Biochemist: A phenylalanine on a helix, with acidic residues nearby, marks this site on a response regulatory domain-containing protein from Alphaproteobacteria.

The target is: MESIDLAQRRILVVEDEPLLAFDIIEQIEAHNGVALGPVTTLEAGLKALSEMHPDAAIINIHLGPKLVYELADRLLDQEVPFIFASSELRQDIPDRYNSVPLHAKPIDMVKAAAGLMKHGAAQAGE

The starting nanobody is: QVQLQESGGGLVQAGGSLRLSCAASGTNFSLYPLGWYRQAPGKQREWVAGITRIGWALYADFVKGRFTISRDNAKNTVFLQMNSLKPEDTAVYYCNRVGGRSEKDRLPWGKGTQVTVSS

In silico complex, binder last:
């Protein structure tokens, strides 16, 4: 029950703090996932989404001077499941992401995996 | 037993270049993200660069494009190409895995390789 299997899902990691990014990568790989990235900017995240076709994503909210929300909107539109890995408070996150899971770092992949295994907007409410 | 052996350091003038190597025995580097760390006298060891298992590289802000990390899994080796060296790069350089949430997750540290950059 404590182990989880990401089943070789290709998970895009968008995180601008390098050691936090490598922790997320290690968690994905320890649970049989395939980590794409890490990428550290909004622009690199948008490019990776369009070119690599990830099965899911783990994204920080603050990426240097920019917020991740353009990427988050595209993930919603493309029905790619994703989670926020961030210290933000839920109340400070736009309401359109209310169904997107929010996880603190360091990430607990056992708790986070459900949000990475679902499809589209319905995934976030389930 | 796991052993890490760093090499390639030396004395170099500011603006110069060095290529560091780190070979491992007793473990398979392909299992890990790998990185370089450095420690100057009186300071804590700090992360310099990391590379994922499949080749994505990240660097500390102070690197500013001057260093390149690479790996050769067939040789069980990680490298750091250092260009445009500055006196503040003077330190002992170490390799290890990146990741893990405690010091117990580190591989046993090697002796490191001294890099000295004179002005």
């Amino acid at each position: 029950m404590e182990s989880i299997d990401l089943a070789q899902r290709r998970i895009l990691v968008v995180e601008d703090e390098p050691l936090l990014a490598f922790d997320i990568i290690e968690q994905i790989e320890a649970h049989n996932g395939v980590a794409l990235g890490p990428v550290t900017t909004l622009e690199a995240g948008l490019k990776a989404l369009s070119e690599m076709h990830p099965d899911a994503a783990i994204i920080n909210i603050h990426l240097g001077p920019k917020l991740v929300y353009e990427l988050a909107d595209r993930l919603l539109d493309q029905e790619v499941p994703f989670i926020f890995a961030s210290s933000e408070l839920r109340q400070d996150i736009p309401d359109r992401y209310n169904s997107v899971p929010l996880h603190a770092k360091p990430i607990d992949m056992v708790k986070a995996a459900a949000g990475l295994m679902k499809h589209g907007a319905a995934q976030a409410g389930e | 037993q796991v052993q890490l052996q760093e090499s390639g350091g030396g004395l170099v003038q500011a603006g110069g270049s060095l290529r560091l190597s780190c070979a491992a025995s007793g473990t398979n580097f392909s299992l890990y993200p790998l990185g370089w760390y450095r420690q100057a006298p009186g300071k804590q060891r700090e992360w310099v660069a990391g590379i994922t298992r499949i080749g994505w590289a990240l660097y500390a802000d102070f690197v500013k494009g001057r260093f390149t990390i690479s790996r050769d899994n067939a040789k069980n080796t990680v490298f750091l190409q250092m260009n445009s060296l500055k006196p503040e790069d003077t330190a002992v350089y170490y390799c290890n895995r990146v990741g893990g949430r405690s010091e117990k997750d580190r591989l046993p540290w090697g002796k490191g390789t001294q890099v000295t950059v004179s002005s």

Structural biologist: Every structure and outcome here is computed, so the verdicts reflect predictions rather than measured affinities. Numbering runs sequentially along each chain, without an antibody scheme. Initially, binder P33, T52, L58 and V98 surround target F22, while binder arginines pair with target D23, E26 and E29.

Biochemist: Take R53Y, G99K and R101F. In CDR2, R53 pairs with target E29; in CDR3, G99 grazes E26 and R101 pairs with D23 while reaching Q27, P106 and I107. Is complex formation favoured or disfavoured?

Structural biologist: Strongly disfavoured in the prediction, with no reliable pose. Aromatic rings cannot replace salt bridges, which may matter, but the three effects are inseparable.

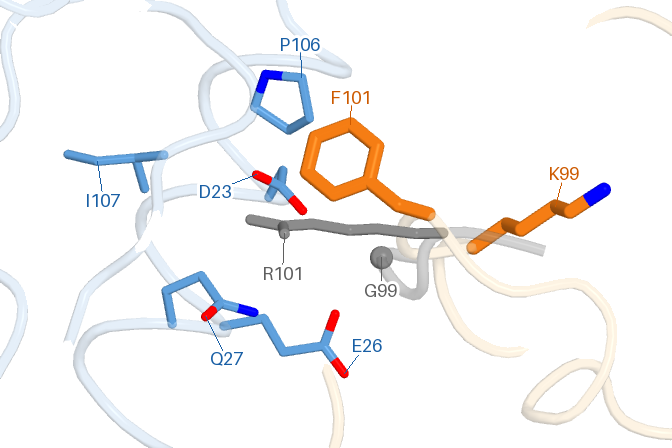
R101F and G99K overlaid on the earlier pose, old side chains gray and new orange, with target D23, E26, Q27, P106 and I107 blue. Throughout, dashed lines are the polar contacts of just the one model drawn; the text goes by what most predictions agree on, which may be fewer bonds.

Biochemist: P33I changes a CDR1 residue against target F22, and R106L one without a lasting contact. Improvement or regression?

Structural biologist: A predicted improvement, and this mutant becomes the baseline. I33 touches target I25 and E26 as well as F22, while L106 stays uninvolved. Isoleucine probably covers the helix more fully, though neither replacement appears alone.

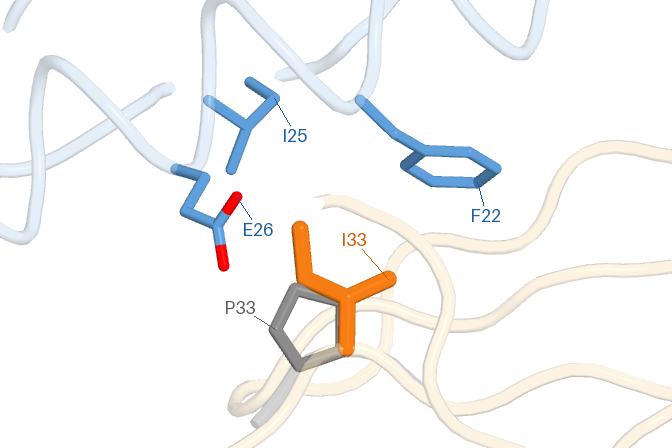
P33I with target F22, I25 and E26.

Biochemist: Now N28D, L58A and G100R. N28 has no steady partner, L58 rests on target P18, F22, P38 and T40, and G100's backbone hydrogen-bonds to E26. A stronger binder or a weaker one?

Structural biologist: Stronger, as modelled, so all three join the baseline. D28 remains free and A58 keeps only P18 and F22, but binder R100 and R53 both gain salt bridges to target E26. Better charge pairing is a plausible cause.

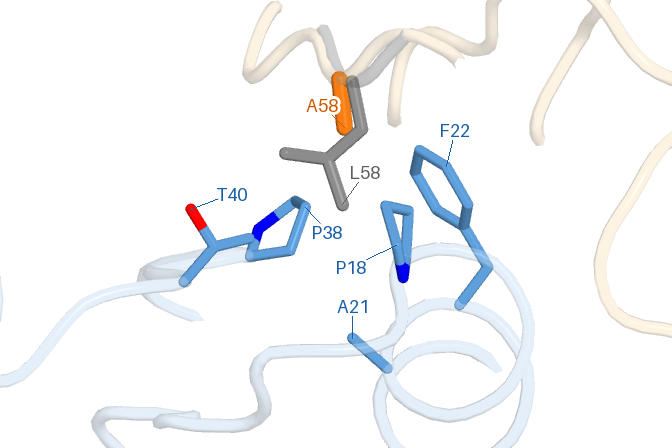
L58A with target P18, A21, F22, P38 and T40.

Biochemist: A58 sits on target P18 and F22, and R100 pairs with E26. Would A58L with R100L make binding worse or better?

Structural biologist: Neither, by prediction, so the baseline stays. L58 regains target P38 and T40, while L100 only brushes E26. Added packing may offset the lost salt bridge.

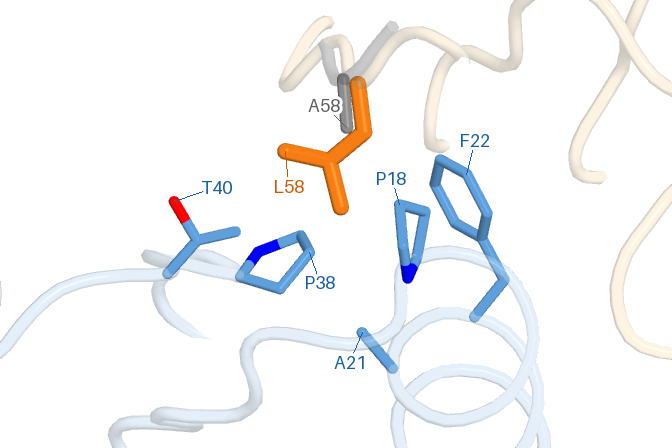
A58L with target P18, A21, F22, P38 and T40.

Biochemist: In CDR2, G50 skims target F22, and I54 skims V34 and A35. Would adopting G50A and I54V improve our hit?

Structural biologist: No, a computed setback. A50 packs against F22 and V54 grazes only A35, while binder R100 loses its bridge to E26. The added methyl might nudge the helix, though the shorter valine could also contribute.

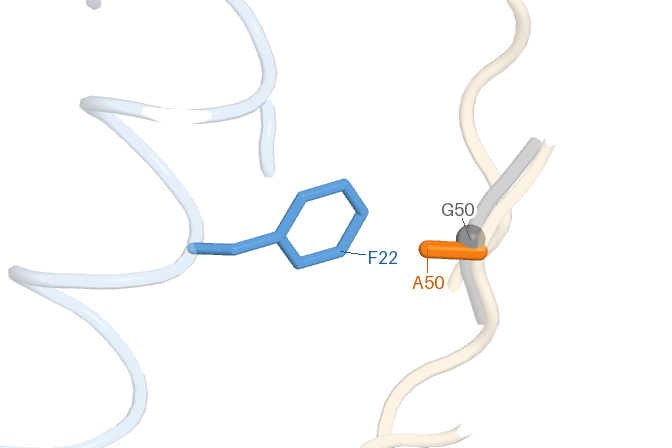
G50A with target F22.

Biochemist: Consider I51E, I54V and G99H. The old contacts are all faint: I51 with target F22, I54 with V34 and A35, G99 with F22, D23 and E26. Is association favoured?

Structural biologist: Heavily disfavoured, the model says. The pose shifts, E51 and H99 hold nothing, V54 grazes E26, and binder I33, T52 and W56 each lose some packing. A charge at hydrophobic position 51 may unsettle CDR2.

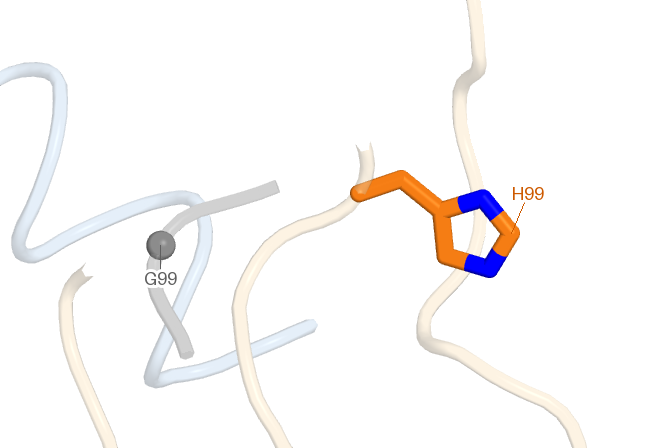
G99H, with the old binder overlaid on the new pose.

Biochemist: R97 forms a salt bridge with target E26, which G99 brushes. Are R97K and G99R an advance or a regression?

Structural biologist: A predicted regression. Neither new side chain engages the target steadily. Extra positive charge seems insufficient without the right geometry, and lysine lacks arginine's reach and forked tip.

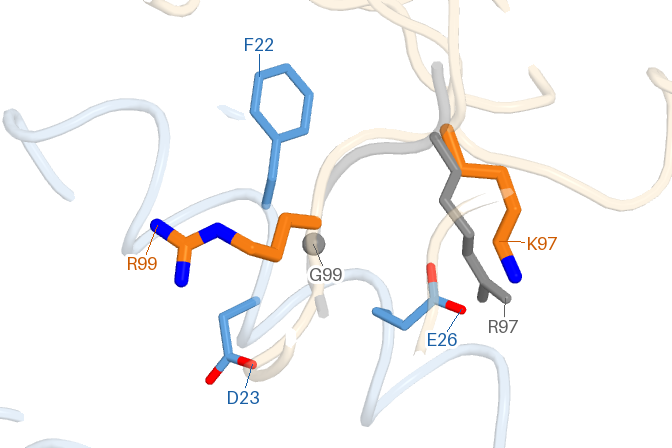
G99R and R97K with target F22, D23 and E26.

Biochemist: What about I33M, R53K and A58D? I33 covers target F22, I25 and E26, R53 bridges E26 and E29, and A58 meets P18 and F22. Stronger or weaker?

Structural biologist: Much weaker, by prediction. M33 and D58 keep those partners, but K53 bridges only E29, and binder R101 leaves target P106. Aspartate probably also pays for shedding water against nonpolar rings.

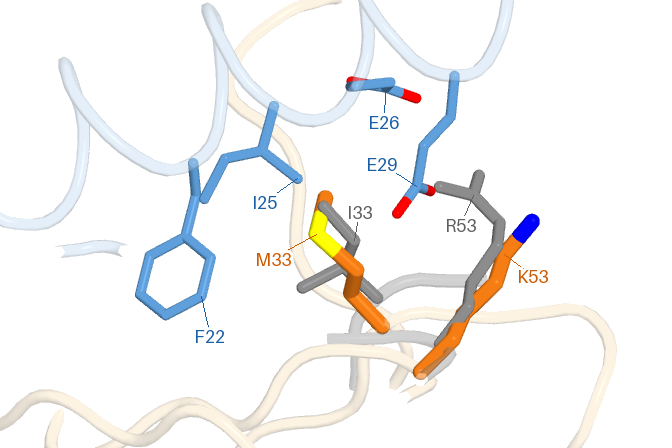
I33M and R53K with target F22, I25, E26 and E29.

Biochemist: W56 lies across target L36, G37, V39 and M52, while R53 and R101 hold the helix's acids. Would R53N, W56Q and R101L bind better or worse?

Structural biologist: Far worse is the expectation, and no dependable pose emerges. Removing a broad ring along with both charges plausibly leaves too little anchorage.

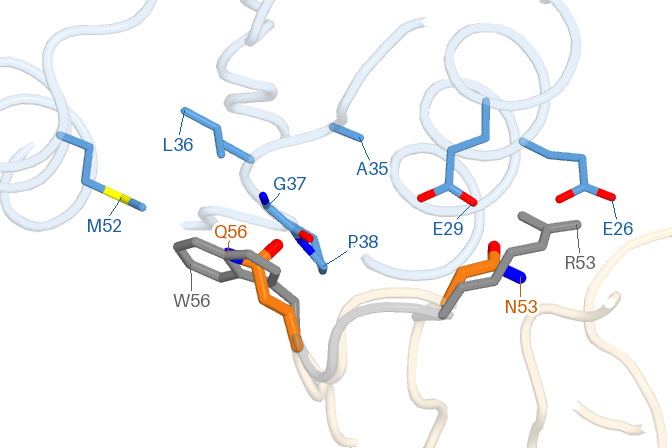
W56Q and R53N on the earlier pose, with target E26, E29, A35, L36, G37, P38 and M52.

Biochemist: I33 packs along the target helix, R100 pairs with its E26, and binder D105 has no stable partner. Would I33P, R100E and D105N improve the hit?

Structural biologist: No, a large predicted setback, without a trustworthy pose. E100 would likely repel target E26, and proline presumably surrenders isoleucine's extra packing.

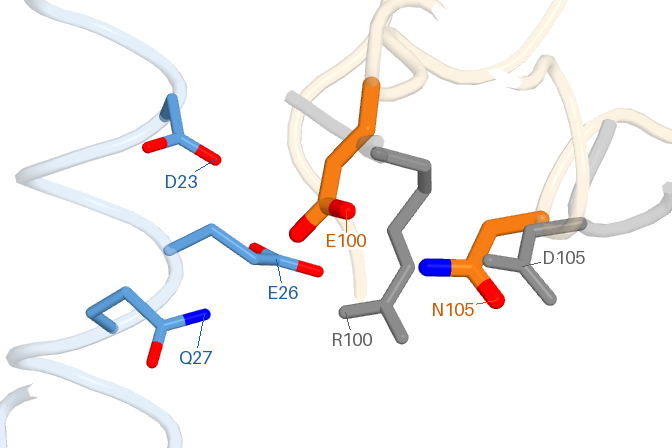
R100E and D105N on the earlier pose, with target D23, E26 and Q27.

Biochemist: A58 touches target P18 and F22; R97 and R101 bridge to E26 and D23. Do A58V, R97Y and R101Q favour or disfavour the complex?

Structural biologist: They sharply disfavour it in the model, which cannot place the binder confidently. Since position 58 accommodates leucine, I suspect the missing arginines more than the valine.

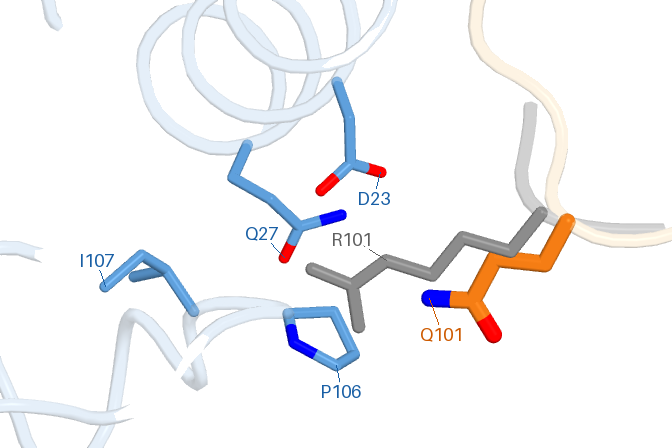
R101Q on the earlier pose, with target D23, Q27, P106 and I107.

Biochemist: R53N, G99N and R101L replace the arginines on target E26, E29 and D23, plus the glycine skimming that helix. Improvement or regression?

Structural biologist: A large computed regression. N53 disengages, N99 grazes E26, and L101 touches D23 but cannot pair with its charge. Binder R100 loses its bridge too, suggesting these interactions support one another.

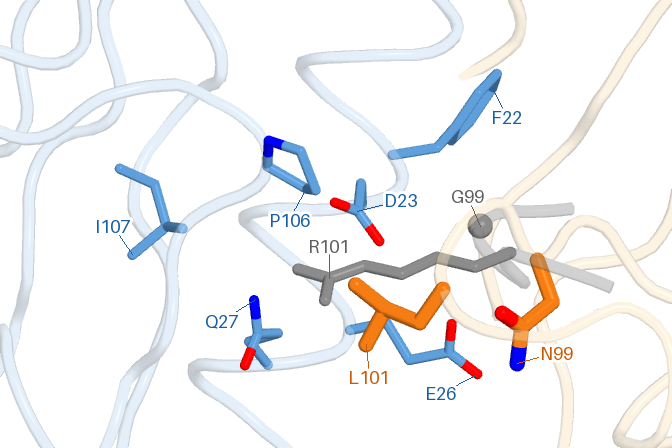
R101L and G99N with target F22, D23, E26, Q27, P106 and I107.

Biochemist: Take G50M, I54M and W56L. G50 skims target F22, I54 brushes V34 and A35, and W56 spans L36, G37, V39 and M52. Is this mutant stronger or weaker than the baseline?

Structural biologist: Predicted to be far weaker, with no reliable pose to show why. Methionine at 50 might crowd F22, and leucine probably covers less surface than tryptophan.

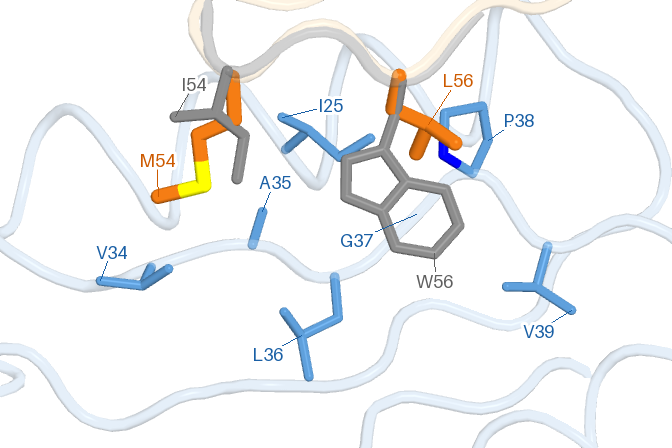
W56L and I54M on the earlier pose, with target I25, V34, A35, L36, G37, P38 and V39.

Biochemist: R97Y and G99L change a salt bridge and a glancing contact with target E26. Would binding get worse or better?

Structural biologist: Much worse, as computed. Y97 finds no steady partner and L99 hardly reaches E26. Binder R101, though unchanged, loses its packing against target D23 and P106 and its hydrogen bond to the I107 backbone, so the bulky pair may distort CDR3.

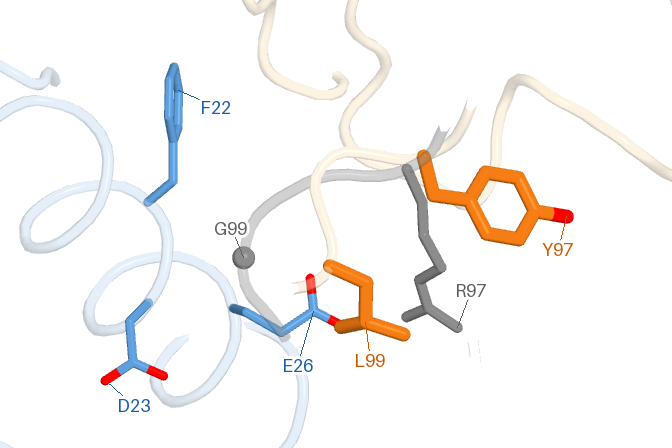
G99L and R97Y with target F22, D23 and E26.

Biochemist: W56 covers the patch around target G37, and R101 reaches from D23 to I107. Would switching to W56H and R101W improve our hit?

Structural biologist: No, a major setback in the prediction. The pose shifts, H56 hydrogen-bonds to target E26, W101 has no lasting contact, and binder R100 loses its bridge. One hydrogen bond apparently cannot make up for both anchors.

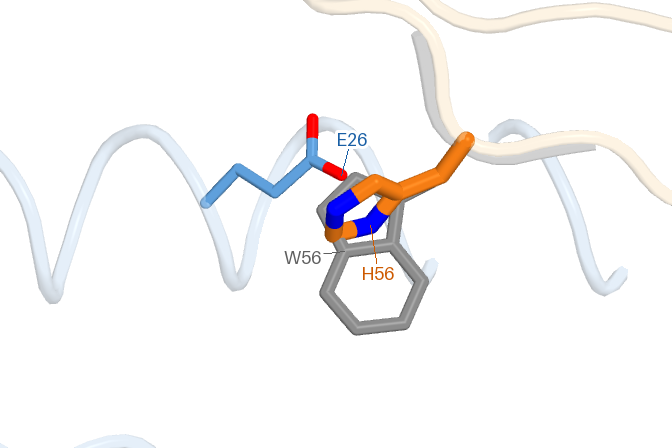
W56H with target E26, the old binder overlaid on the new pose.

Biochemist: T52 rests on target F22 and I25, while R101 holds D23, Q27, P106 and I107. Do T52R and R101G favour or disfavour association?

Structural biologist: They strongly disfavour it in the model, and the binder docks differently. R52 meets F22 and E26 and bridges to E29, but G101 merely grazes target K105 and P106. The new bridge seems a poor exchange for R101's network.

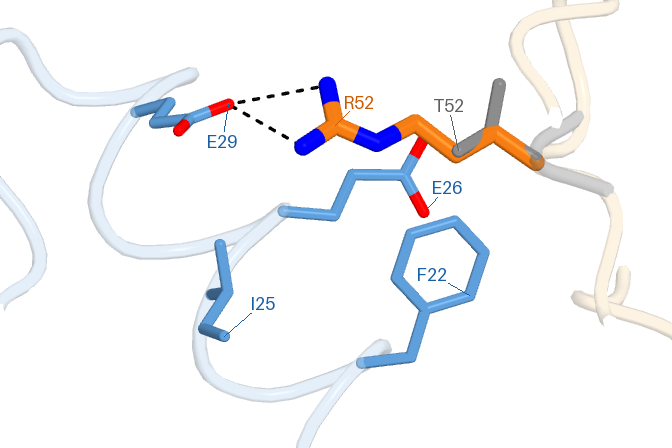
T52R with target F22, I25, E26 and E29, the old binder overlaid on the new pose.

Biochemist: Consider Y59F, G99R and R101N. Y59 brushes target P18, G99 skims the helix, and R101 pairs with D23. Improvement or regression?

Structural biologist: A predicted regression. F59 and R99 lack steady partners, N101 scarcely reaches D23, and binder T52 and R53 lose some packing. Short, neutral asparagine probably cannot stand in for arginine.

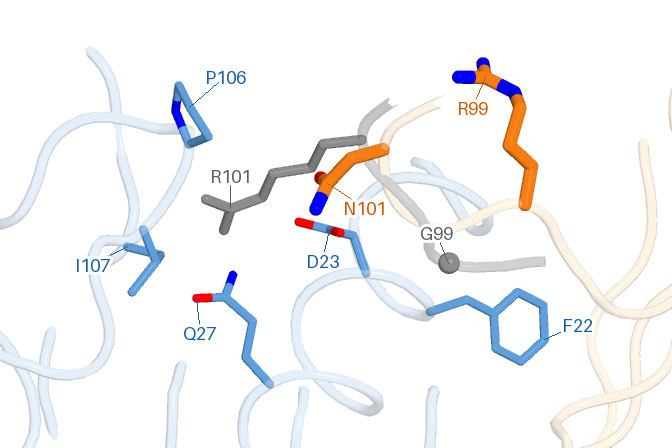
R101N and G99R with target F22, D23, Q27, P106 and I107.

Biochemist: Which design comes out best overall?

Structural biologist: The one carrying N28D, P33I, L58A, G100R and R106L, predicted to bind far better than the start, with a confidently modelled interface.

Its sequence is: QVQLQESGGGLVQAGGSLRLSCAASGTDFSLYILGWYRQAPGKQREWVAGITRIGWAAYADFVKGRFTISRDNAKNTVFLQMNSLKPEDTAVYYCNRVGRRSEKDLLPWGKGTQVTVSS

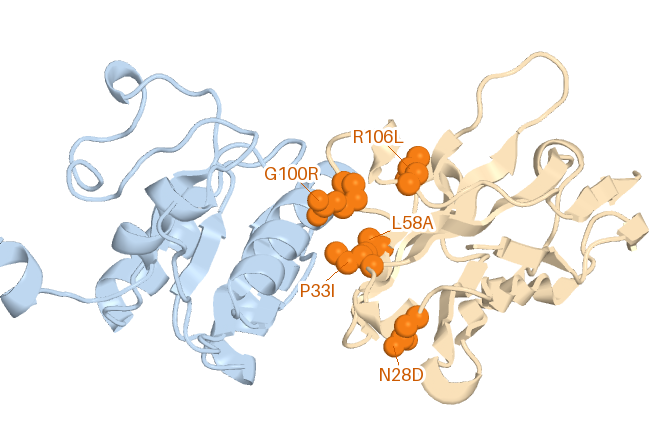
The final complex, target pale blue and binder pale orange, with side chains that differ from the start as orange spheres.

Biochemist: So what does this target want from a binder?

Structural biologist: The predictions favour a largely nonpolar collar around target F22, formed by binder I33, W47, T52, V98 and alanine or perhaps leucine at 58, with tryptophan at 56 covering the neighbouring patch. They also favour binder arginines facing the target's acids: R53 on E26 and E29, R97 and R100 on E26, and R101 on D23 and the I107 backbone.

They argue against losing binder R53, W56, R97 or R101, adding acids at 51, 58 or 100, and enlarging the glycines at 50 and 99. Because the replacements come in groups, each single-position preference remains an inference.